The target was the cell division protein ZapA from Cyanophyceae.

Target sequence: MEVKEDLYRLTLIVAQMGEAVITTTETVEKLAQKIDAIANALQTQGHHVQQQSYQIFALSDALQTLIDHQTESKKQVDKLIEALQDLIK

Starting minibinder sequence: GDDDDEVEELLERLLRLAKRAKRILEAMEEALGPIARAIKRLIEVVEDDDSDDDDVKEAAKDVKKALENFSKLDKKNIKVLMEMKEVLEELA

Folding the sequences together gives this model.
């Protein structure tokens, strides 16, 4: 059994999961900030179509980014489970 | 020997943590649907000439609520990942 090589591979997978989680957290924070910006604009200036349209377009982009990060996170977890099942056999 | 049993226990714990992370990620994926629907409703309300400021504020509140549910799951996933790192340090 090549324990050091297996440990390196497991560590790399977990590191990649960590990067995906960081990016996911950052995307959630950006999305929350955009929602707050929309609410604040309503309080100060009412319903301003041009400014809100730009912020709303950015919401769709942020959502797609979040979907992409979740897909990557699932892929890495599946790799980790497969690697561990192979090692435990 | 005792060392082989310890390594196997740590690997089995890591596998259990990975399966828990998978379940949390599946729940996070399911929580994306409500976020997408709430954003779609917000877009529709803003683009509707007949909507008022209260309609937009209500739609925005629904998006934030869906995001909060997703964020709670994200925090649980982070905790599982931290536990995985601890197990890996014990294996090293």
């Amino acid at each position: 059994m090549e324990v050091k090589e297996d440990l390196y591979r497991l560590t790399l997978i977990v590191a990649q999961m960590g990067e995906a989680v960081i990016t996911t957290t950052e995307t959630v924070e950006k999305l929350a900030q955009k929602i707050d910006a929309i609410a604040n604009a309503l309080q100060t200036q009412g319903h301003h179509v041009q400014q809100q349209s730009y912020q709303i377009f950015a919401l769709s982009d942020a959502l797609q980014t979040l979907i992409d990060h979740q897909t990557e996170s699932k892929k890495q977890v599946d790799k980790l489970i497969e690697a561990l099942q192979d090692l435990i056999k | 020997g005792d060392d082989d049993d310890e390594v196997e226990e740590l690997l089995e714990r890591l596998l259990r943590l990975a399966k828990r992370a998978k379940r949390i990620l599946e729940a996070m994926e399911e929580a994306l649907g409500p976020i997408a629907r709430a954003i779609k409703r917000l877009i529709e309300v803003v683009e509707d000439d007949d909507s008022d400021d209260d309609d937009v504020k209500e739609a925005a509140k629904d998006v934030k609520k869906a995001l909060e549910n997703f964020s709670k799951l994200d925090k649980k996933n982070i905790k599982v990942l931290m536990e995985m790192k601890e197990v890996l340090e014990e294996l090293a």

Every structure and binding outcome described here came from computational prediction, and none was measured.

The first candidate carried D4->E and K22->R, and with these edits the complex was predicted to be about as stable as before. Binder position 4 made no steady contact in either form. In the first helix, R22 kept the lysine's packing against target V77 and I81 and its salt bridge to target D78, but lay near the like charge of target K74. The starting design remained the running best.

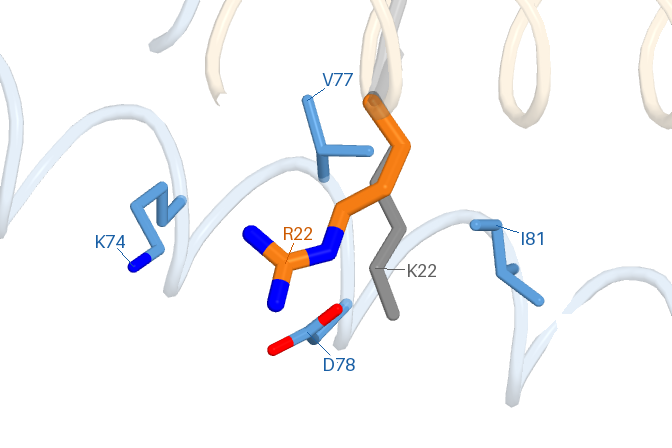
The K22->R edit beside target K74, V77, D78 and I81, with the old side chain in gray, the new one in orange and target residues in blue. Dashes in these pictures mark polar contacts in a single prediction; the discussion ignores those that don't recur across predictions.

For N77->Y, in the binder's second helix, the predicted effect on binding was neutral. The asparagine had only grazed target V21, whereas the tyrosine packed against it. This added hydrophobic contact brought no evident benefit, and the edit was not kept.

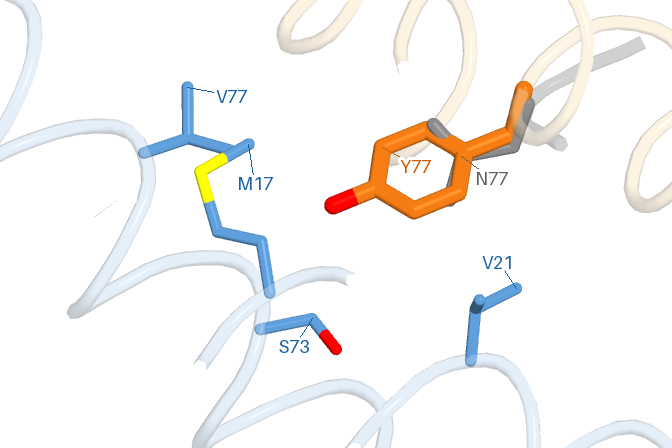
The N77->Y edit with target M17, V21, S73 and V77.

Binding was evaluated for E12->K, E29->D and L32->T, which together were predicted to help. K12 packed against target I88, which the glutamate had only brushed, and the shorter D29 kept the salt bridge to target K74 while giving up its packing there. T32 retained target I67 but lost target L66 and Q70. Elsewhere, binder I35, L42 and L81 gained contacts with target L63, I56 and G18, respectively. The smaller side chains may have let the helices settle closer, although no single edit could be credited. This candidate became the running best.

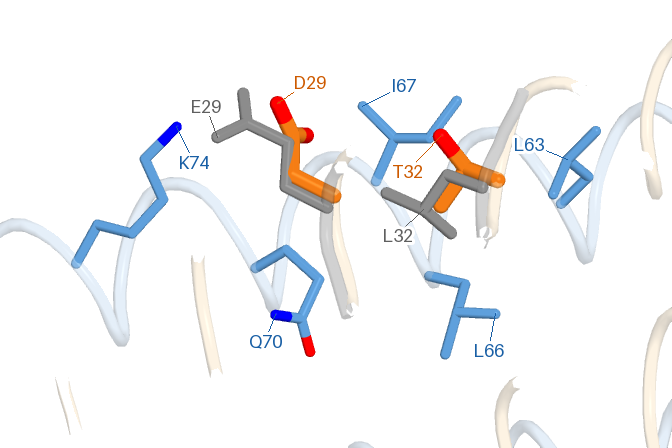
The L32->T and E29->D edits with target L63, L66, I67, Q70 and K74.

Once the binder acquired V46->Q and S51->L, the modelled complex was roughly as stable as the running best. Like the valine, Q46 made a backbone hydrogen bond to target H47 and packed on target Q52 and I56, but it exchanged packing on target V49 for a hydrogen bond to that residue's backbone. L51, in the binder's loop, found no steady partner. Neither edit was retained.

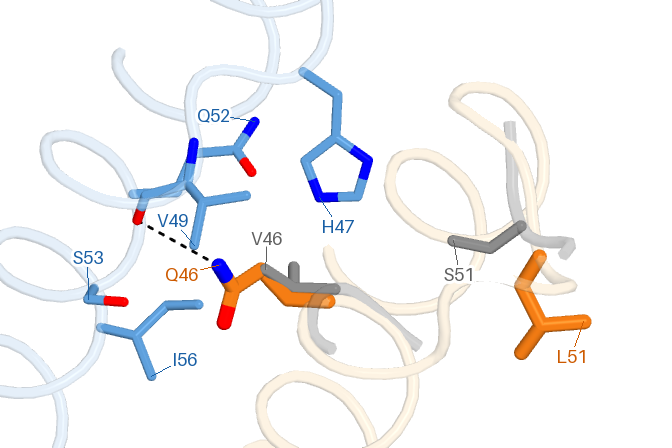
The V46->Q and S51->L edits with target H47, V49, Q52, S53 and I56.

The combination of K12->R, D48->F and F70->Y was predicted to be strongly unfavorable. R12 still packed on target I88, and F48, in the loop, made no steady contact. Y70 kept the phenylalanine's contacts with target T24, V28, L66 and Q70 and added a hydrogen bond to Q70. However, binder D53 lost its hold on target L42 and the H47 backbone, and binder L81 left target G18. Burying a hydroxyl or disturbing the loop could have been costly, but the cause was not isolated. The candidate was discarded.

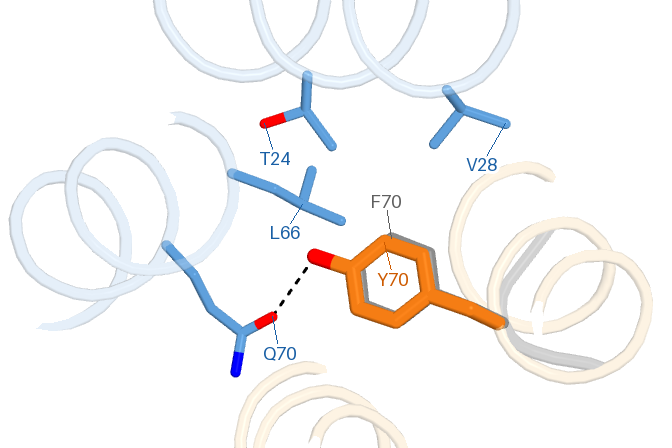
The F70->Y edit with target T24, V28, L66 and Q70.

Evaluation of L15->K with L91->N indicated weaker predicted binding. Binder L15 had packed on target I81, L84, Q85 and I88, and the lysine no longer reached I81. N91 only skimmed target L7, against which the leucine had packed. Binder K12 also lost target I88, although binder L11 gained target L84. Placing polar groups against these hydrophobic patches probably accounted for the decline, and the running best was unchanged.

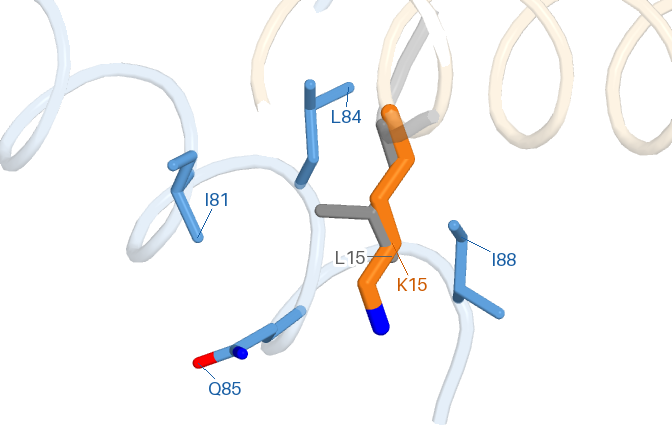
The L15->K edit with target I81, L84, Q85 and I88.

With L67->I alone, the complex was expected to be more stable. The leucine, in the binder's second helix, had packed on target V28, L31 and A32. Of these, the isoleucine kept only L31, while binder A60 gained contact with target I35. The contacts did not readily explain the gain, though the branched side chain may have allowed a better fit between helices. The edit entered the running best.

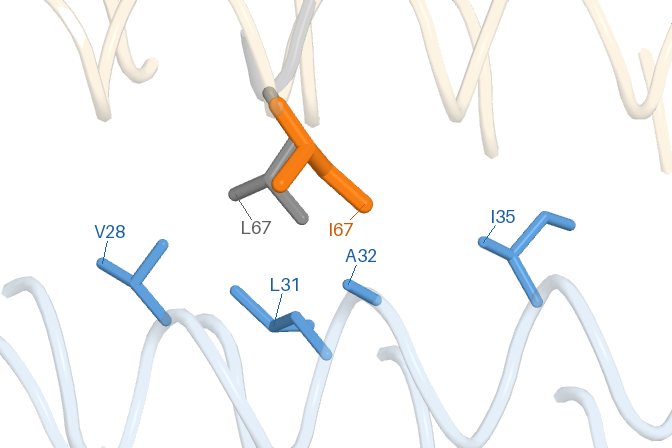
The L67->I edit with target V28, L31, A32 and I35.

The pairing of A21->K and I43->R was favorable in the prediction. Binder A21 had scarcely reached target V77, whereas the lysine packed on both V77 and target M17. R43 preserved the isoleucine's contact with target I56. Lysine and arginine can lay their aliphatic stems on hydrophobic surface while leaving their charges in solvent, which may have suited these sites. The individual contributions were unresolved, and both edits were carried forward.

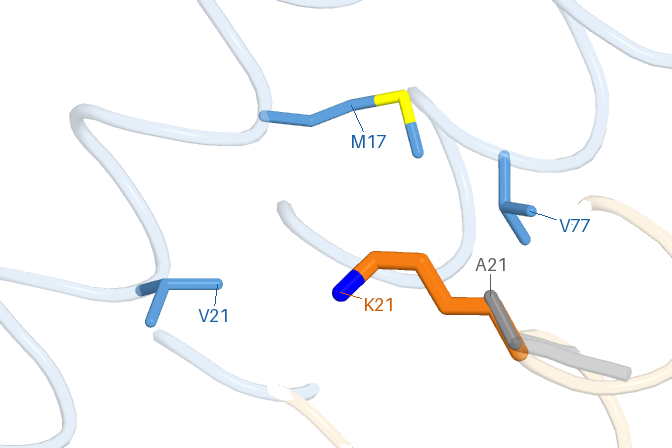
The A21->K edit with target M17, V21 and V77.

Binding was next assessed for A60->K and D74->V, which were predicted to hurt it severely. Binder A60 had rested on target I35, while the much longer lysine packed on target I38 and A39 and hydrogen-bonded to the I38 backbone. V74 could not make the aspartate's hydrogen bond to target T25 and only grazed the surface. Binder D53 and V56 both lost target H47, and binder L81 lost target G18. Crowding at position 60, the missing hydrogen bond, or both may have unseated the second helix. The edits were dropped.

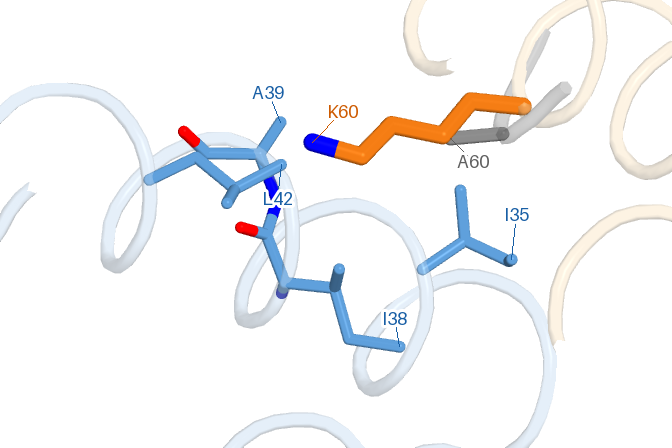
The A60->K edit with target I35, I38, A39 and L42.

When the binder acquired D4->E by itself, predicted stability stayed about the same. Neither acidic residue, near the start of the first helix, engaged the target steadily. Binder M84 lost contact with target L80 without apparent cost, and the running best stood.

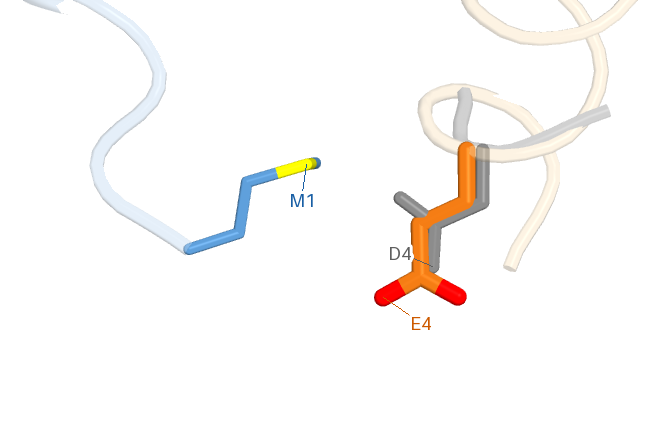
The D4->E edit with target M1.

The computed effect of K19->R, V46->S and I78->V was likewise negligible. Binder position 19 remained only loosely associated with target I81 and Q85, and V78 still packed on target V21. S46 gave up the valine's packing on target V49, Q52 and I56 but kept the backbone hydrogen bond to target H47, suggesting that this packing was dispensable. The edits were not adopted.

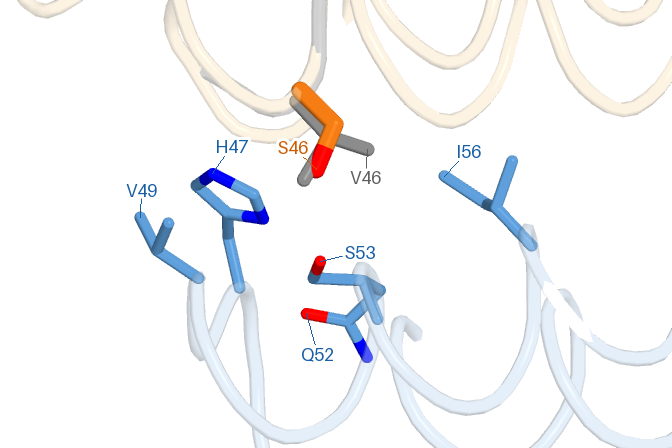
The V46->S edit with target H47, V49, Q52, S53 and I56.

Binding was evaluated for L14->M, which neither helped nor hurt it appreciably in the model. The methionine packed on target L84 just as the leucine had, as might be expected of a similarly sized hydrophobic side chain. The running best kept its leucine.

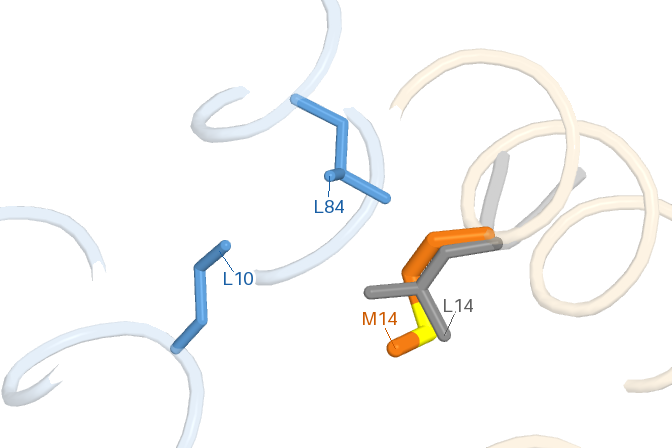
The L14->M edit with target L10 and L84.

Given A18->E, F70->V and L88->I, the complex was predicted to be far less stable. The binder adopted a different pose. Its A18 had packed on target L80 and I81, but E18 lay against the like-charged target D36. V70 met target V77 in place of the T24, V28, L66 and Q70 pocket, and binder residue 88 moved from target V14 to I56 and L59. A charge on a hydrophobic patch and the removal of a large ring could each have undermined the original arrangement. The candidate was set aside.

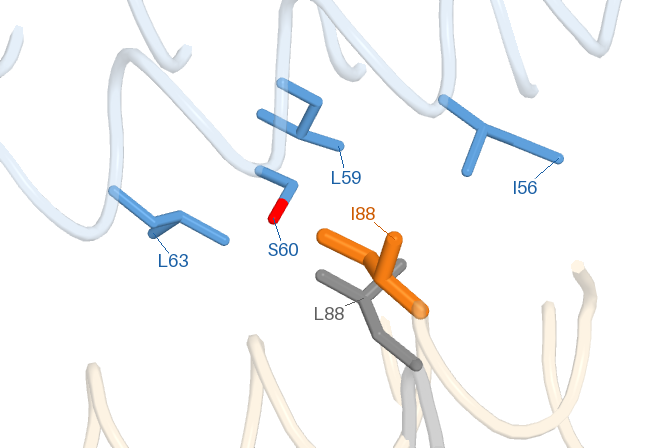
The L88->I edit with target I56, L59, S60 and L63, with the old binder superimposed on the new pose.

The edit S71->A had essentially no predicted effect. Both small side chains made only glancing contact with target V28, so the serine hydroxyl apparently contributed little. The running best was left as it was.

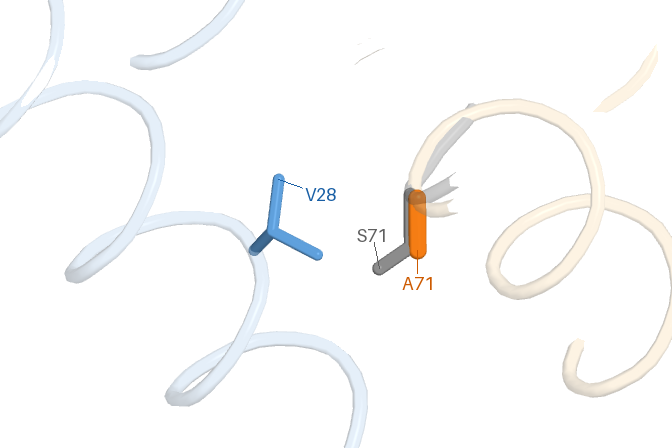
The S71->A edit with target V28.

Assessed together, L15->Y, V46->W and L91->H hurt predicted binding. Y15 formed a hydrogen bond to target Q85 but, like the earlier lysine, lost target I81, and binder K12 again left target I88. H91 made only slight contact with target L7. W46 packed on target H47, Q52 and I56 but lacked the backbone hydrogen bond to H47. Any of these losses could have mattered, and new contacts with target V3, L7 and T11 did not offset them. The edits were not kept.

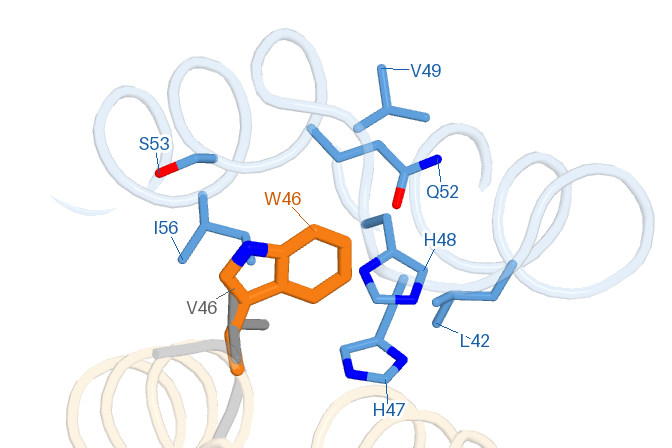
The V46->W edit with target L42, H47, H48, V49, Q52, S53 and I56.

With V46->Y and K85->Q in the binder, the modelled complex was less stable. Binder position 85 stayed marginal to target V14. Y46 spread across target H47, H48, V49, Q52, S53 and I56, hydrogen-bonding to Q52 and to the H48 and V49 backbone. Yet it lost the backbone hydrogen bond to H47, as tryptophan had and glutamine and serine had not. A bulky ring may therefore have displaced this loop contact, although position 46 was never edited alone. The running best was retained.

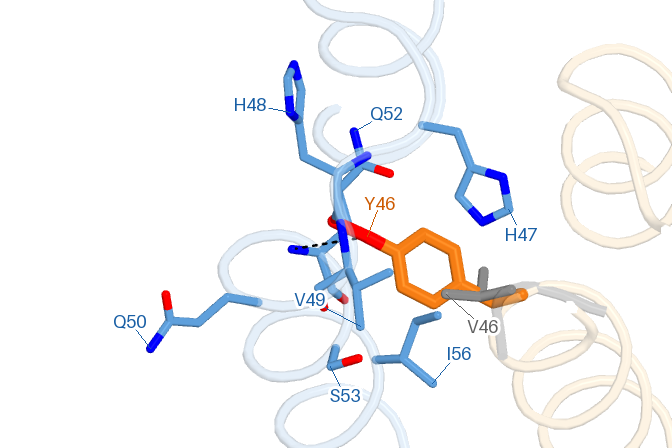
The V46->Y edit with target H47, H48, V49, Q50, Q52, S53 and I56.

For K21->Y with I39->L, the predicted effect was neutral. Y21 kept the lysine's contacts with target M17 and V77 and added target V21, so a positive charge there seemed unnecessary. L39 packed on target L59 and L63 as the isoleucine had. Binder L81 and M84 lost target G18 and L80, respectively, and the edits were not carried forward.

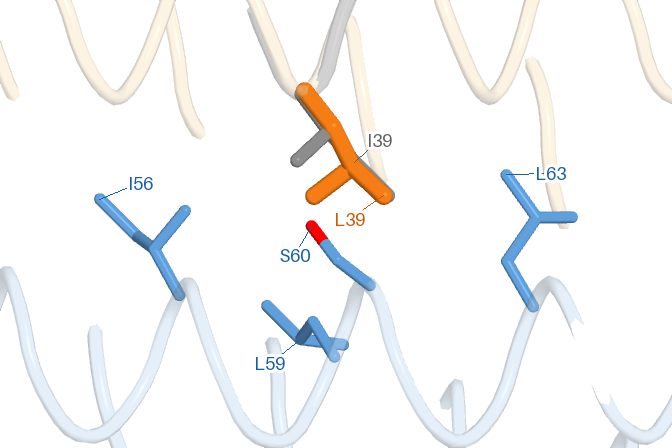
The I39->L edit with target I56, L59, S60 and L63.

The best design overall combined E12->K, A21->K, E29->D, L32->T, I43->R and L67->I. It was predicted to bind far better than the starting design, with a confidently modelled interface.

Final sequence: GDDDDEVEELLKRLLRLAKRKKRILEAMDEATGPIARAIKRLREVVEDDDSDDDDVKEAAKDVKKAIENFSKLDKKNIKVLMEMKEVLEELA

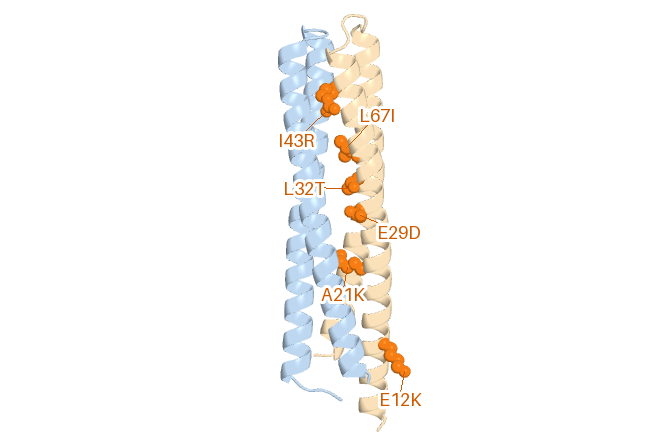
The whole final complex, with the target in pale blue, the binder in pale orange and side chains that differ from the start as orange spheres.

The predictions favored a binder that laid two largely hydrophobic helical faces along ZapA. On the binder's first helix, L11, L14, L15 and A18 covered target L80, I81, L84 and I88, while I35, I39 and L42 covered target I56, L59 and L63. On its second, I67 met target L31 and I35, F70 filled the pocket of target T24, V28, L66 and Q70, and I78, L81, M84, L88 and L91 followed the target from V21 to L7. Conservative hydrophobic exchanges were tolerated at binder positions 14, 39 and 78, and isoleucine was preferred to leucine at 67.

The favored polar pattern paired binder K22, D29 and K64 with target D78, K74 and D36, respectively, and kept hydrogen bonds from binder D74 to target T25 and from binder positions 46 and 53 to target H47. Long side chains at binder positions 12, 21 and 43 and a smaller threonine at 32 accompanied predicted gains.

The predictions argued against charged or bulky residues in place of binder A18 and A60, aromatic rings at 46, and replacement of L15, F70, D74 or L91, although all these cautions came from combined edits. Extra contacts alone were no guarantee of stronger predicted binding, and preserving the fit along both helices appeared to matter more.